Nanobody design against a DUF4177 domain-containing protein

The target, a DUF4177 domain-containing protein from Couchioplanes caeruleus: MTAPRPPRWFSAEDIVHGRVSLAGYPFRYIWINATPSSGFRVTVASGSTVAAMVDMVFTAAEMLEAEGWQVVNFEQDGKVAYLRRPA

The starting nanobody, numbered sequentially along its chain: EVQLVESGGGLVQAGGSLRLSCAASGSISSIDIVGWYRQAPGKQRVVVASILSPDLLLYSNSVKGRFTISRDNAKNTVYLQMNSLKPEDTAVYYCWLIRSLSEQYWGQGTQVTVSS

Co-folded model of the target and the binder:
Amino acid sequence: MTAPRPPRWFSAEDIVHGRVSLAGYPFRYIWINATPSSGFRVTVASGSTVAAMVDMVFTAAEMLEAEGWQVVNFEQDGKVAYLRRPA
Amino acid sequence: EVQLVESGGGLVQAGGSLRLSCAASGSISSIDIVGWYRQAPGKQRVVVASILSPDLLLYSNSVKGRFTISRDNAKNTVYLQMNSLKPEDTAVYYCWLIRSLSEQYWGQGTQVTVSS
């Protein structure tokens, strides 16, 4: 019996709420998006859901950058980020 | 280092209100994410509300419209105003701060009990 291959995708919502650990994570490329977790709603001062999704992705990306990850690309107008950890 | 101390918990009748406070000792940056978790008996700790930025507040569906999170930077304090309380809101409420994936801080928790 082998351990399952870990995912490459992580929710920005999970990252900003401290539910993601990358300790011992084996890969050097991941991607994140603003997929809402079940049971959450976002309230923003402007009322823009798109702006909240982008802010959440940027916040999660900055938290990952503090851990040595680097954003290599954004897609979908900032709602998706691709990150690489240098060797 | 940051130490977080909650206050304002207690026993309240259903439909009542409570205001939780979280005083931080030590430096809190404007970019730190702050919020409240709760843990009901026999359940895992779950996020209730958080502030990612002054313009971005997140609430669980179970508390939206009833709870309001706020932050007073001058007092280095985070608040949770809880209105229209229900018995299912009974839990230990924890103040929480995350600065990075490896740097999180928790308060010791304050009990909120809502009687029917």

All structures and binding changes here were computed predictions, not experimental observations.

1. Leu57Arg + Ile98Val — predicted call: far worse than the starting design. Binder Leu57, in CDR2, had made a backbone hydrogen bond with target Thr43, and Ile98, in CDR3, had packed against target Met63. The variant could not be placed confidently on the target. A long, charged arginine may have disturbed the backbone pairing, or the shorter valine may have left a gap, but the two effects could not be separated.

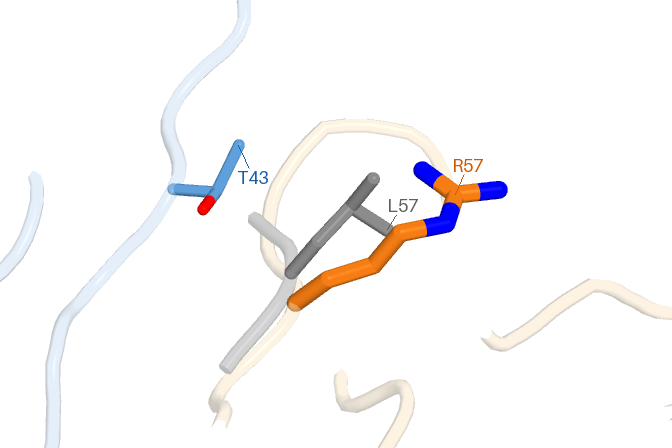
Leu57Arg beside target Thr43, with the old side chain in gray, the new one in orange and the target in blue. Throughout, dashed lines are the polar contacts of just the one model drawn; only those that persist from model to model count as bonds in the text.

2. Leu101Ile + Ser102Asp was predicted to be strongly unfavorable for binding. In the binder's CDR3, Leu101 had rested on the target's helical residues Met63, Leu64 and Glu67, while Ser102 had hydrogen-bonded to that glutamate. No reliable pose emerged. Aspartate plausibly replaced a hydrogen bond with repulsion between like charges, although isoleucine, which branches closer to the backbone than leucine, may also have fitted poorly.

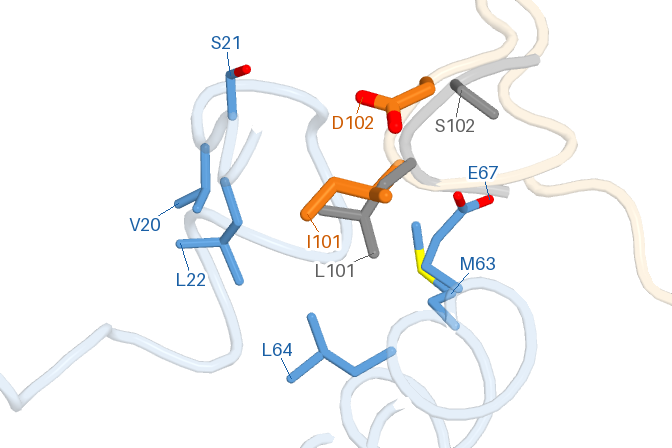
Leu101Ile + Ser102Asp with target Leu22, Met63, Leu64 and Glu67.

3. Tyr59Gln rendered the binder less potent at binding the target, according to the prediction. This CDR2 position kept its backbone hydrogen bond with target Arg41, while binder Ile98 traded its contact with target Met63 for one with His17. Since the backbone bond survived, the tyrosine side chain seemed to matter in its own right, perhaps by steadying the binder's orientation.

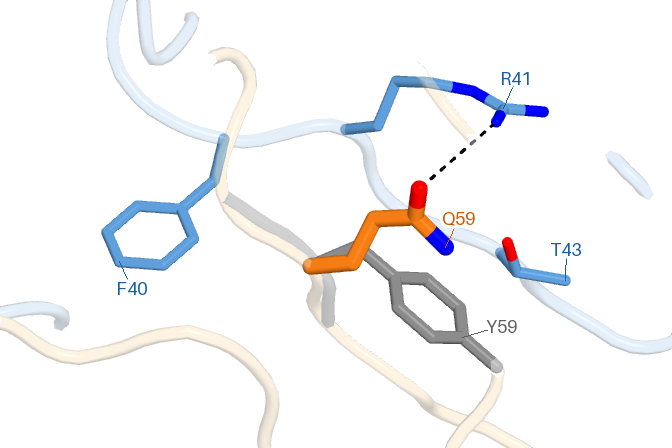
Tyr59Gln with target Phe40, Arg41 and Thr43.

4. The binder with Leu56Arg + Tyr59Phe was predicted to underperform the running best, still the starting design. Leu56, in CDR2, had packed against Ala52 and Asp55 on a target helix, and Tyr59 had paired with the backbone of target Arg41. The variant's pose was too uncertain to read. Arginine offered a possible salt bridge to target Asp55, but any benefit apparently fell short of the cost of losing the leucine, the tyrosine hydroxyl or both.

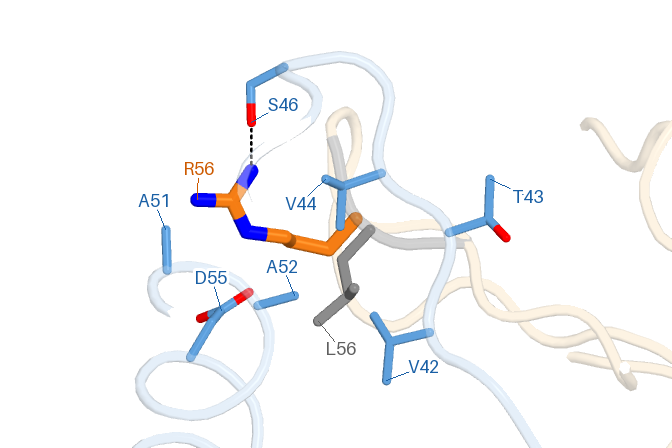
Leu56Arg with target Val44, Ala52 and Asp55.

5. Leu57Ala + Ile98Leu, compared with the running best, was predicted to enhance affinity for the target. Where binder Ile98 had packed only on target Met63, Leu98 also reached Val16 and Gly18. Ala57 gave up the backbone hydrogen bond with target Thr43 and merely grazed Thr43, Val44 and Ala45. Binder Tyr59 now paired with Thr43 instead of Arg41 and packed on Ala45, suggesting that CDR2 had slid along the target loop. Broader nonpolar packing and this new alignment could each have helped. Both swaps were carried forward.

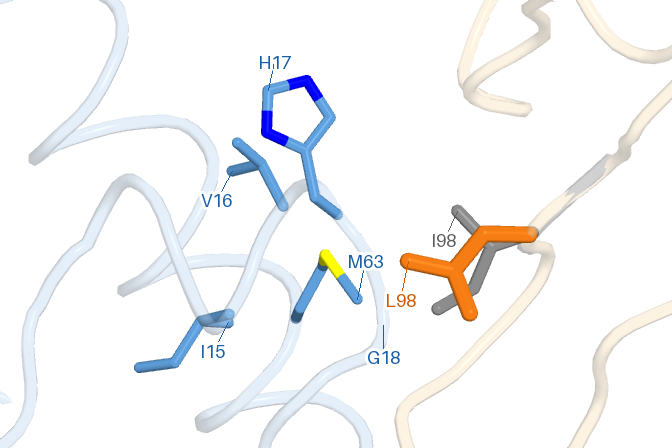
Ile98Leu with target Val16, Gly18 and Met63.

6. Tyr59Leu + Leu101Tyr — predicted call: far worse. In the running best, binder Tyr59 had held target Thr43 and Ala45, and Leu101 had nestled among target Leu22, Met63, Leu64 and Glu67. The variant had no dependable pose. A large, rigid ring may have crowded the site that leucine filled, and the removal of Tyr59 may have added to the damage.

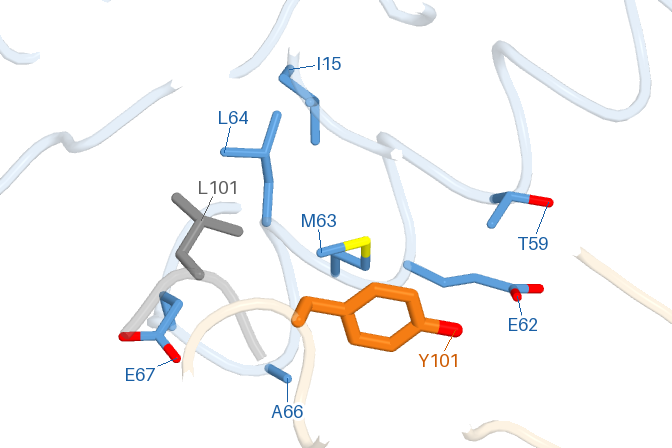
Leu101Tyr, with the variant laid onto the earlier design's pose, near target Met63, Leu64 and Glu67.

7. Ile33Leu was predicted to be highly unfavorable for binding. Binder Ile33, in CDR1, had packed against target Val16, and with leucine the complex could no longer be modelled with confidence. The two side chains share their size and nonpolar character, so this lone swap pointed to a strict requirement for shape, either at the interface or within the nanobody.

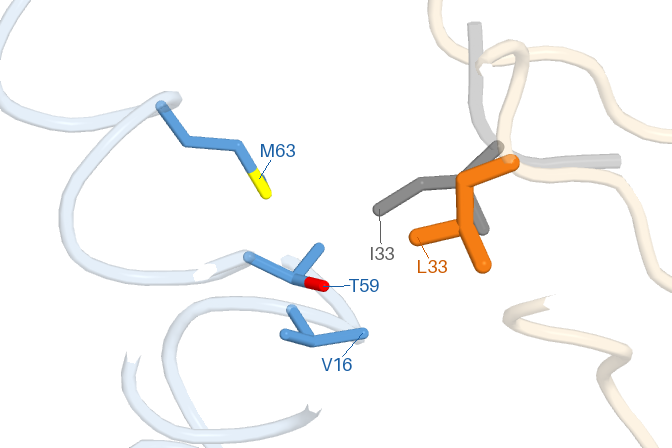
Ile33Leu with target Val16, Thr59 and Met63.

8. Ile33Thr rendered the binder much less potent at binding the target in the prediction, again without a trustworthy pose. Threonine kept isoleucine's branching near the backbone but offered target Val16 a smaller, partly polar surface. Taken with the leucine result, this suggested that the position needed isoleucine's shape and its nonpolar bulk together.

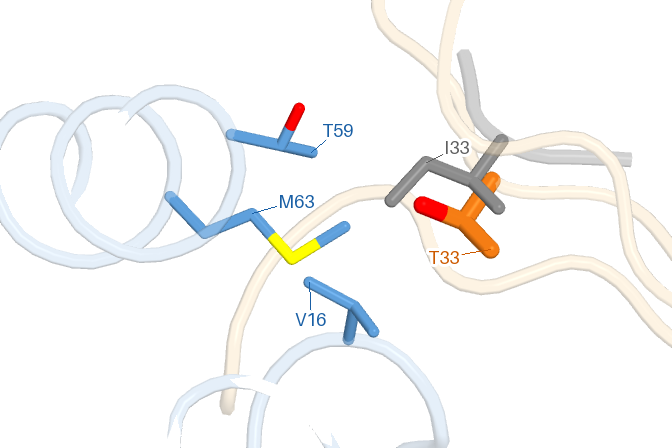
Ile33Thr with target Val16, Thr59 and Met63.

9. The binder with Ser100Met was expected to underperform the running best. Ser100, in CDR3, had only brushed target Met63 and Glu67, and methionine found no stable partner. Binder Asn61 picked up packing on target Arg41, but Ile33 and Leu98 both lost target Val16, and Leu98 also lost Gly18. The larger side chain thus appeared to unsettle existing packing without adding any of its own.

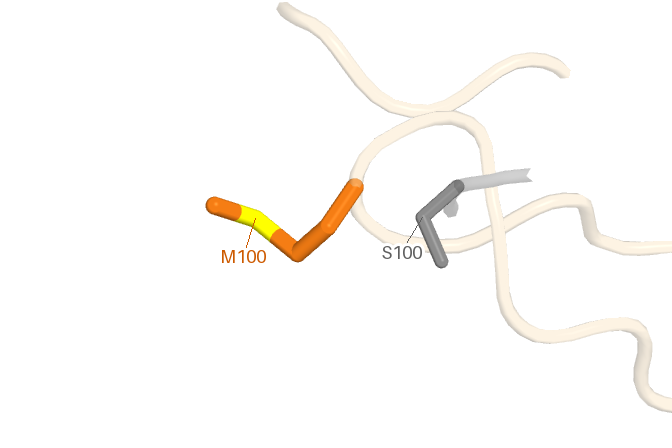
Ser100Met, with the old binder laid onto the new pose and no target residue close enough to be drawn.

10. Leu52Val + Leu98Met, compared with the running best, was predicted to roughly preserve affinity for the target. Val52, in CDR2, kept target Val16 but exchanged Met56 for Thr59, while Met98 retained leucine's contacts with target Val16, Gly18 and Met63. Binder Ile33 gained target Met63 and binder Leu56 gained target Met56, whereas Leu101 lost target Leu64. The nonpolar surfaces seemed to have repacked with little net effect, and neither swap was kept.

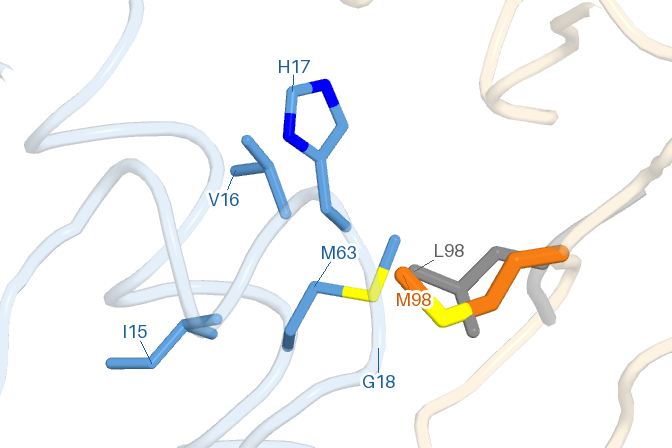
Leu98Met with target Val16, Gly18 and Met63.

11. Leu98Thr + Ser102Asp — predicted call: far worse. Binder Leu98 had spanned target Val16, Gly18 and Met63, while Ser102 lay only in light contact with target Glu67. No convincing pose remained. Threonine was probably too short and polar to replace leucine, and aspartate again risked repelling the glutamate. Ser102Asp had now appeared in two variants with steep predicted losses, though never alone.

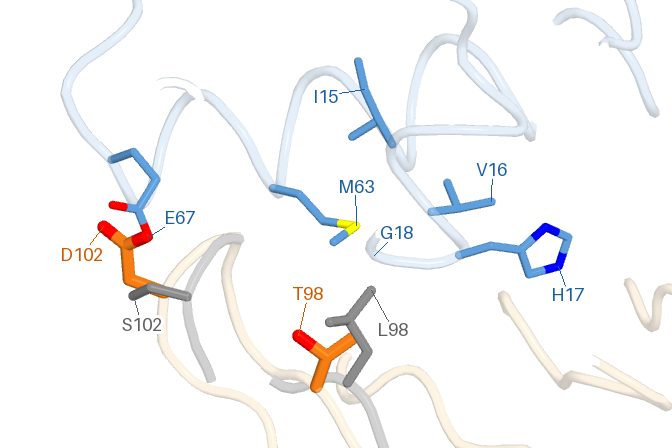
Leu98Thr + Ser102Asp with target Val16, Gly18, Met63 and Glu67.

12. Pro54Tyr was predicted to be favorable for binding. Neither proline nor tyrosine at this CDR2 position touched the target consistently, so the contacts did not explain the gain. Removing proline's backbone constraint may have let the loop settle more comfortably. The swap joined the running best.

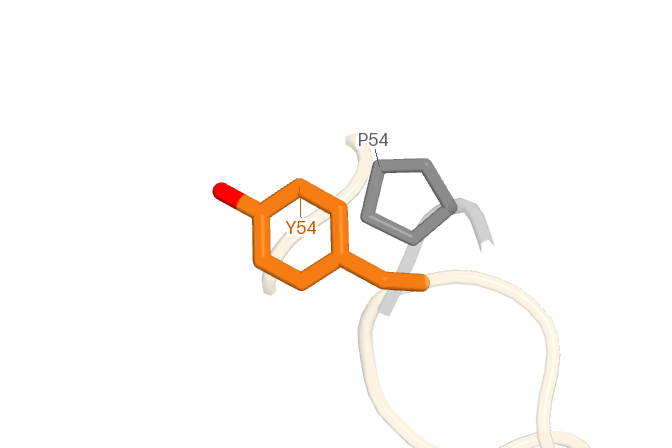
Pro54Tyr, with no target residue close enough to be drawn.

13. Ile31Arg + Ser53Thr rendered the binder more potent at binding the target, as modelled. Position 31, in CDR1, had no lasting target contact before or after, and Thr53, in CDR2, skimmed target Thr59 just as serine had. The difference appeared at binder Leu58, which gained packing on target Thr43 and Val44. An indirect adjustment of CDR2 was a plausible cause, but neither swap could be credited alone. Both were carried forward.

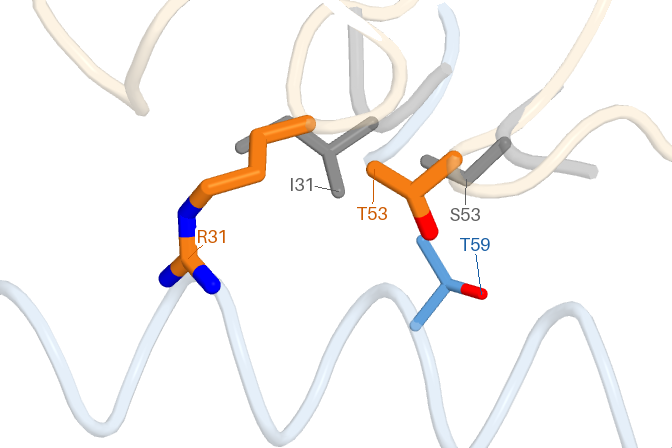
Ile31Arg + Ser53Thr with target Thr59.

14. The binder with Ala57Ile + Tyr59Ser was predicted to underperform the running best. Ile57 packed on target Ala45 and hydrogen-bonded to its backbone, while Ser59 kept the backbone bond to target Thr43 but lost tyrosine's packing on Ala45. Binder Ser60 gained target Phe40, and Asn61 formed a hydrogen bond with Thr43. However, binder Leu56 lost target Val44 and Leu58 lost Thr43. The new hydrogen bonds apparently did not compensate for the packing given up.

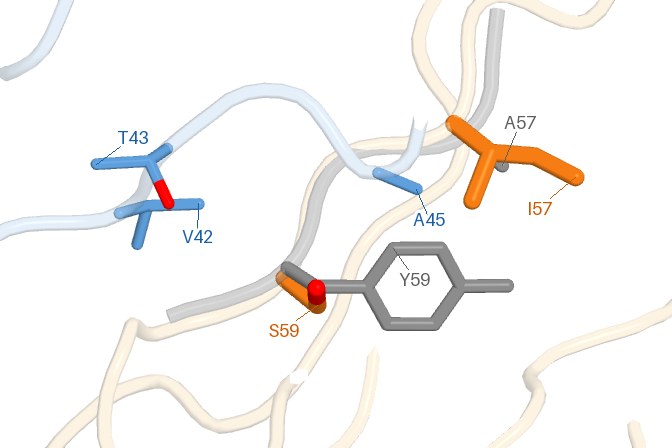
Ala57Ile + Tyr59Ser with target Val42, Thr43 and Ala45.

15. Leu56Phe + Ser100Asp, compared with the running best, was predicted to sharply reduce affinity for the target. The pose shifted. Binder Leu56 had packed on target Val44 and Asp55, whereas Phe56 lay against Ala51, Ala52 and Asp55, and Asp100 lost serine's faint contact with target Met63 and Glu67. Target Phe40 exchanged binder Val46 for Val47, Leu58 and Ser60, and both Ile33 and Leu52 came away from target Val16. The bulky ring may have pushed the binder aside, or the aspartate may have been repelled by target Glu67.

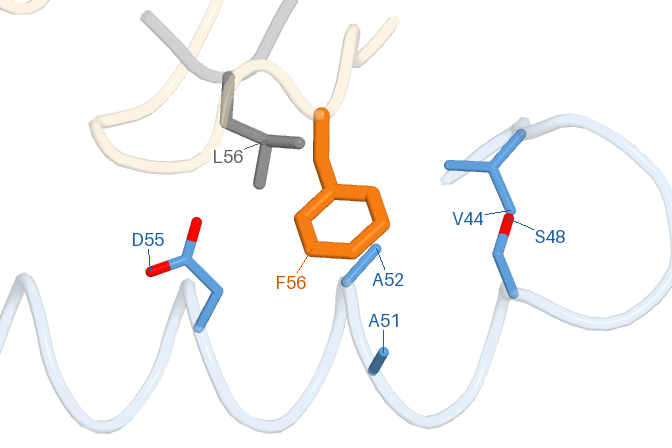
Leu56Phe with target Val44, Ala51, Ala52 and Asp55.

16. Trp96Phe + Leu98Asn — predicted call: worse. In CDR3, Phe96 still packed on target His17, as tryptophan had. Asn98 replaced leucine's packing on target Val16, Gly18 and Met63 with hydrogen bonding to the backbone of Ile15 and Val16. Binder Leu58 also lost target Thr43 and Val44, and Gln104 lost its hydrogen bond to the Gly18 backbone. Polar bonding seemed a poor substitute for nonpolar packing here, though the smaller ring at 96 may have contributed.

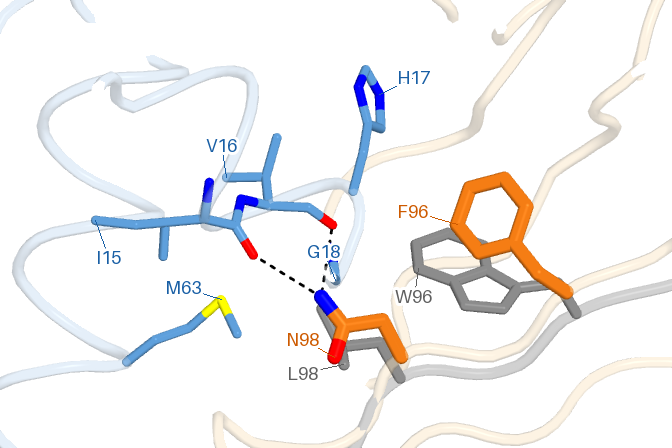
Trp96Phe + Leu98Asn with target Ile15, Val16, His17, Gly18 and Met63.

The best design overall was variant 13, which carried Ile31Arg + Ser53Thr + Pro54Tyr + Leu57Ala + Ile98Leu. It had a confidently modelled interface and was predicted to bind far better than the start.

Its sequence: EVQLVESGGGLVQAGGSLRLSCAASGSISSRDIVGWYRQAPGKQRVVVASILTYDLALYSNSVKGRFTISRDNAKNTVYLQMNSLKPEDTAVYYCWLLRSLSEQYWGQGTQVTVSS

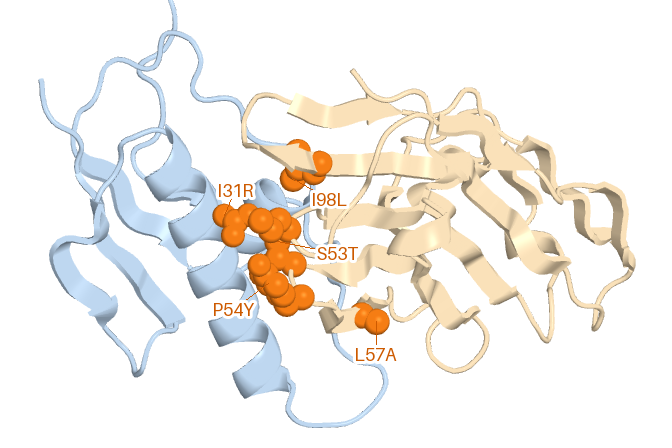
The whole final complex, with the target in pale blue, the binder in pale orange and the side chains that differ from the start as orange spheres.

The predictions favored close nonpolar packing around target Val16 and Met63. Binder position 33 called for isoleucine, and the best results at 98 came with leucine or methionine, rather than shorter or polar side chains. Leu52 covered target Val16 and Met56, and Leu101 lay against target Leu22, Leu64 and Glu67. Target His17 was held by packing from binder Val47 and Trp96 and hydrogen bonds from Tyr37 and Ser50, with Gln104 bonding to the backbone of target Gly18. Of these polar partners, none was tested by a swap.

Along the target loop from Phe40 to Ala45, the predictions favored leucines at binder positions 56 and 58, a small alanine at 57, and Tyr59 pairing with the backbone of target Thr43. Arg31, Thr53 and Tyr54 belonged to the favored design despite little or no direct contact. The changes to avoid, on these predictions, were replacing Ile33 or Tyr59, enlarging Leu56 or Ser100, reshaping Leu101, and placing an acidic residue at 100 or 102 near target Glu67. Only the warnings for Ile33, Tyr59 and methionine at 100 rested on single swaps; the others were inferred from pairs.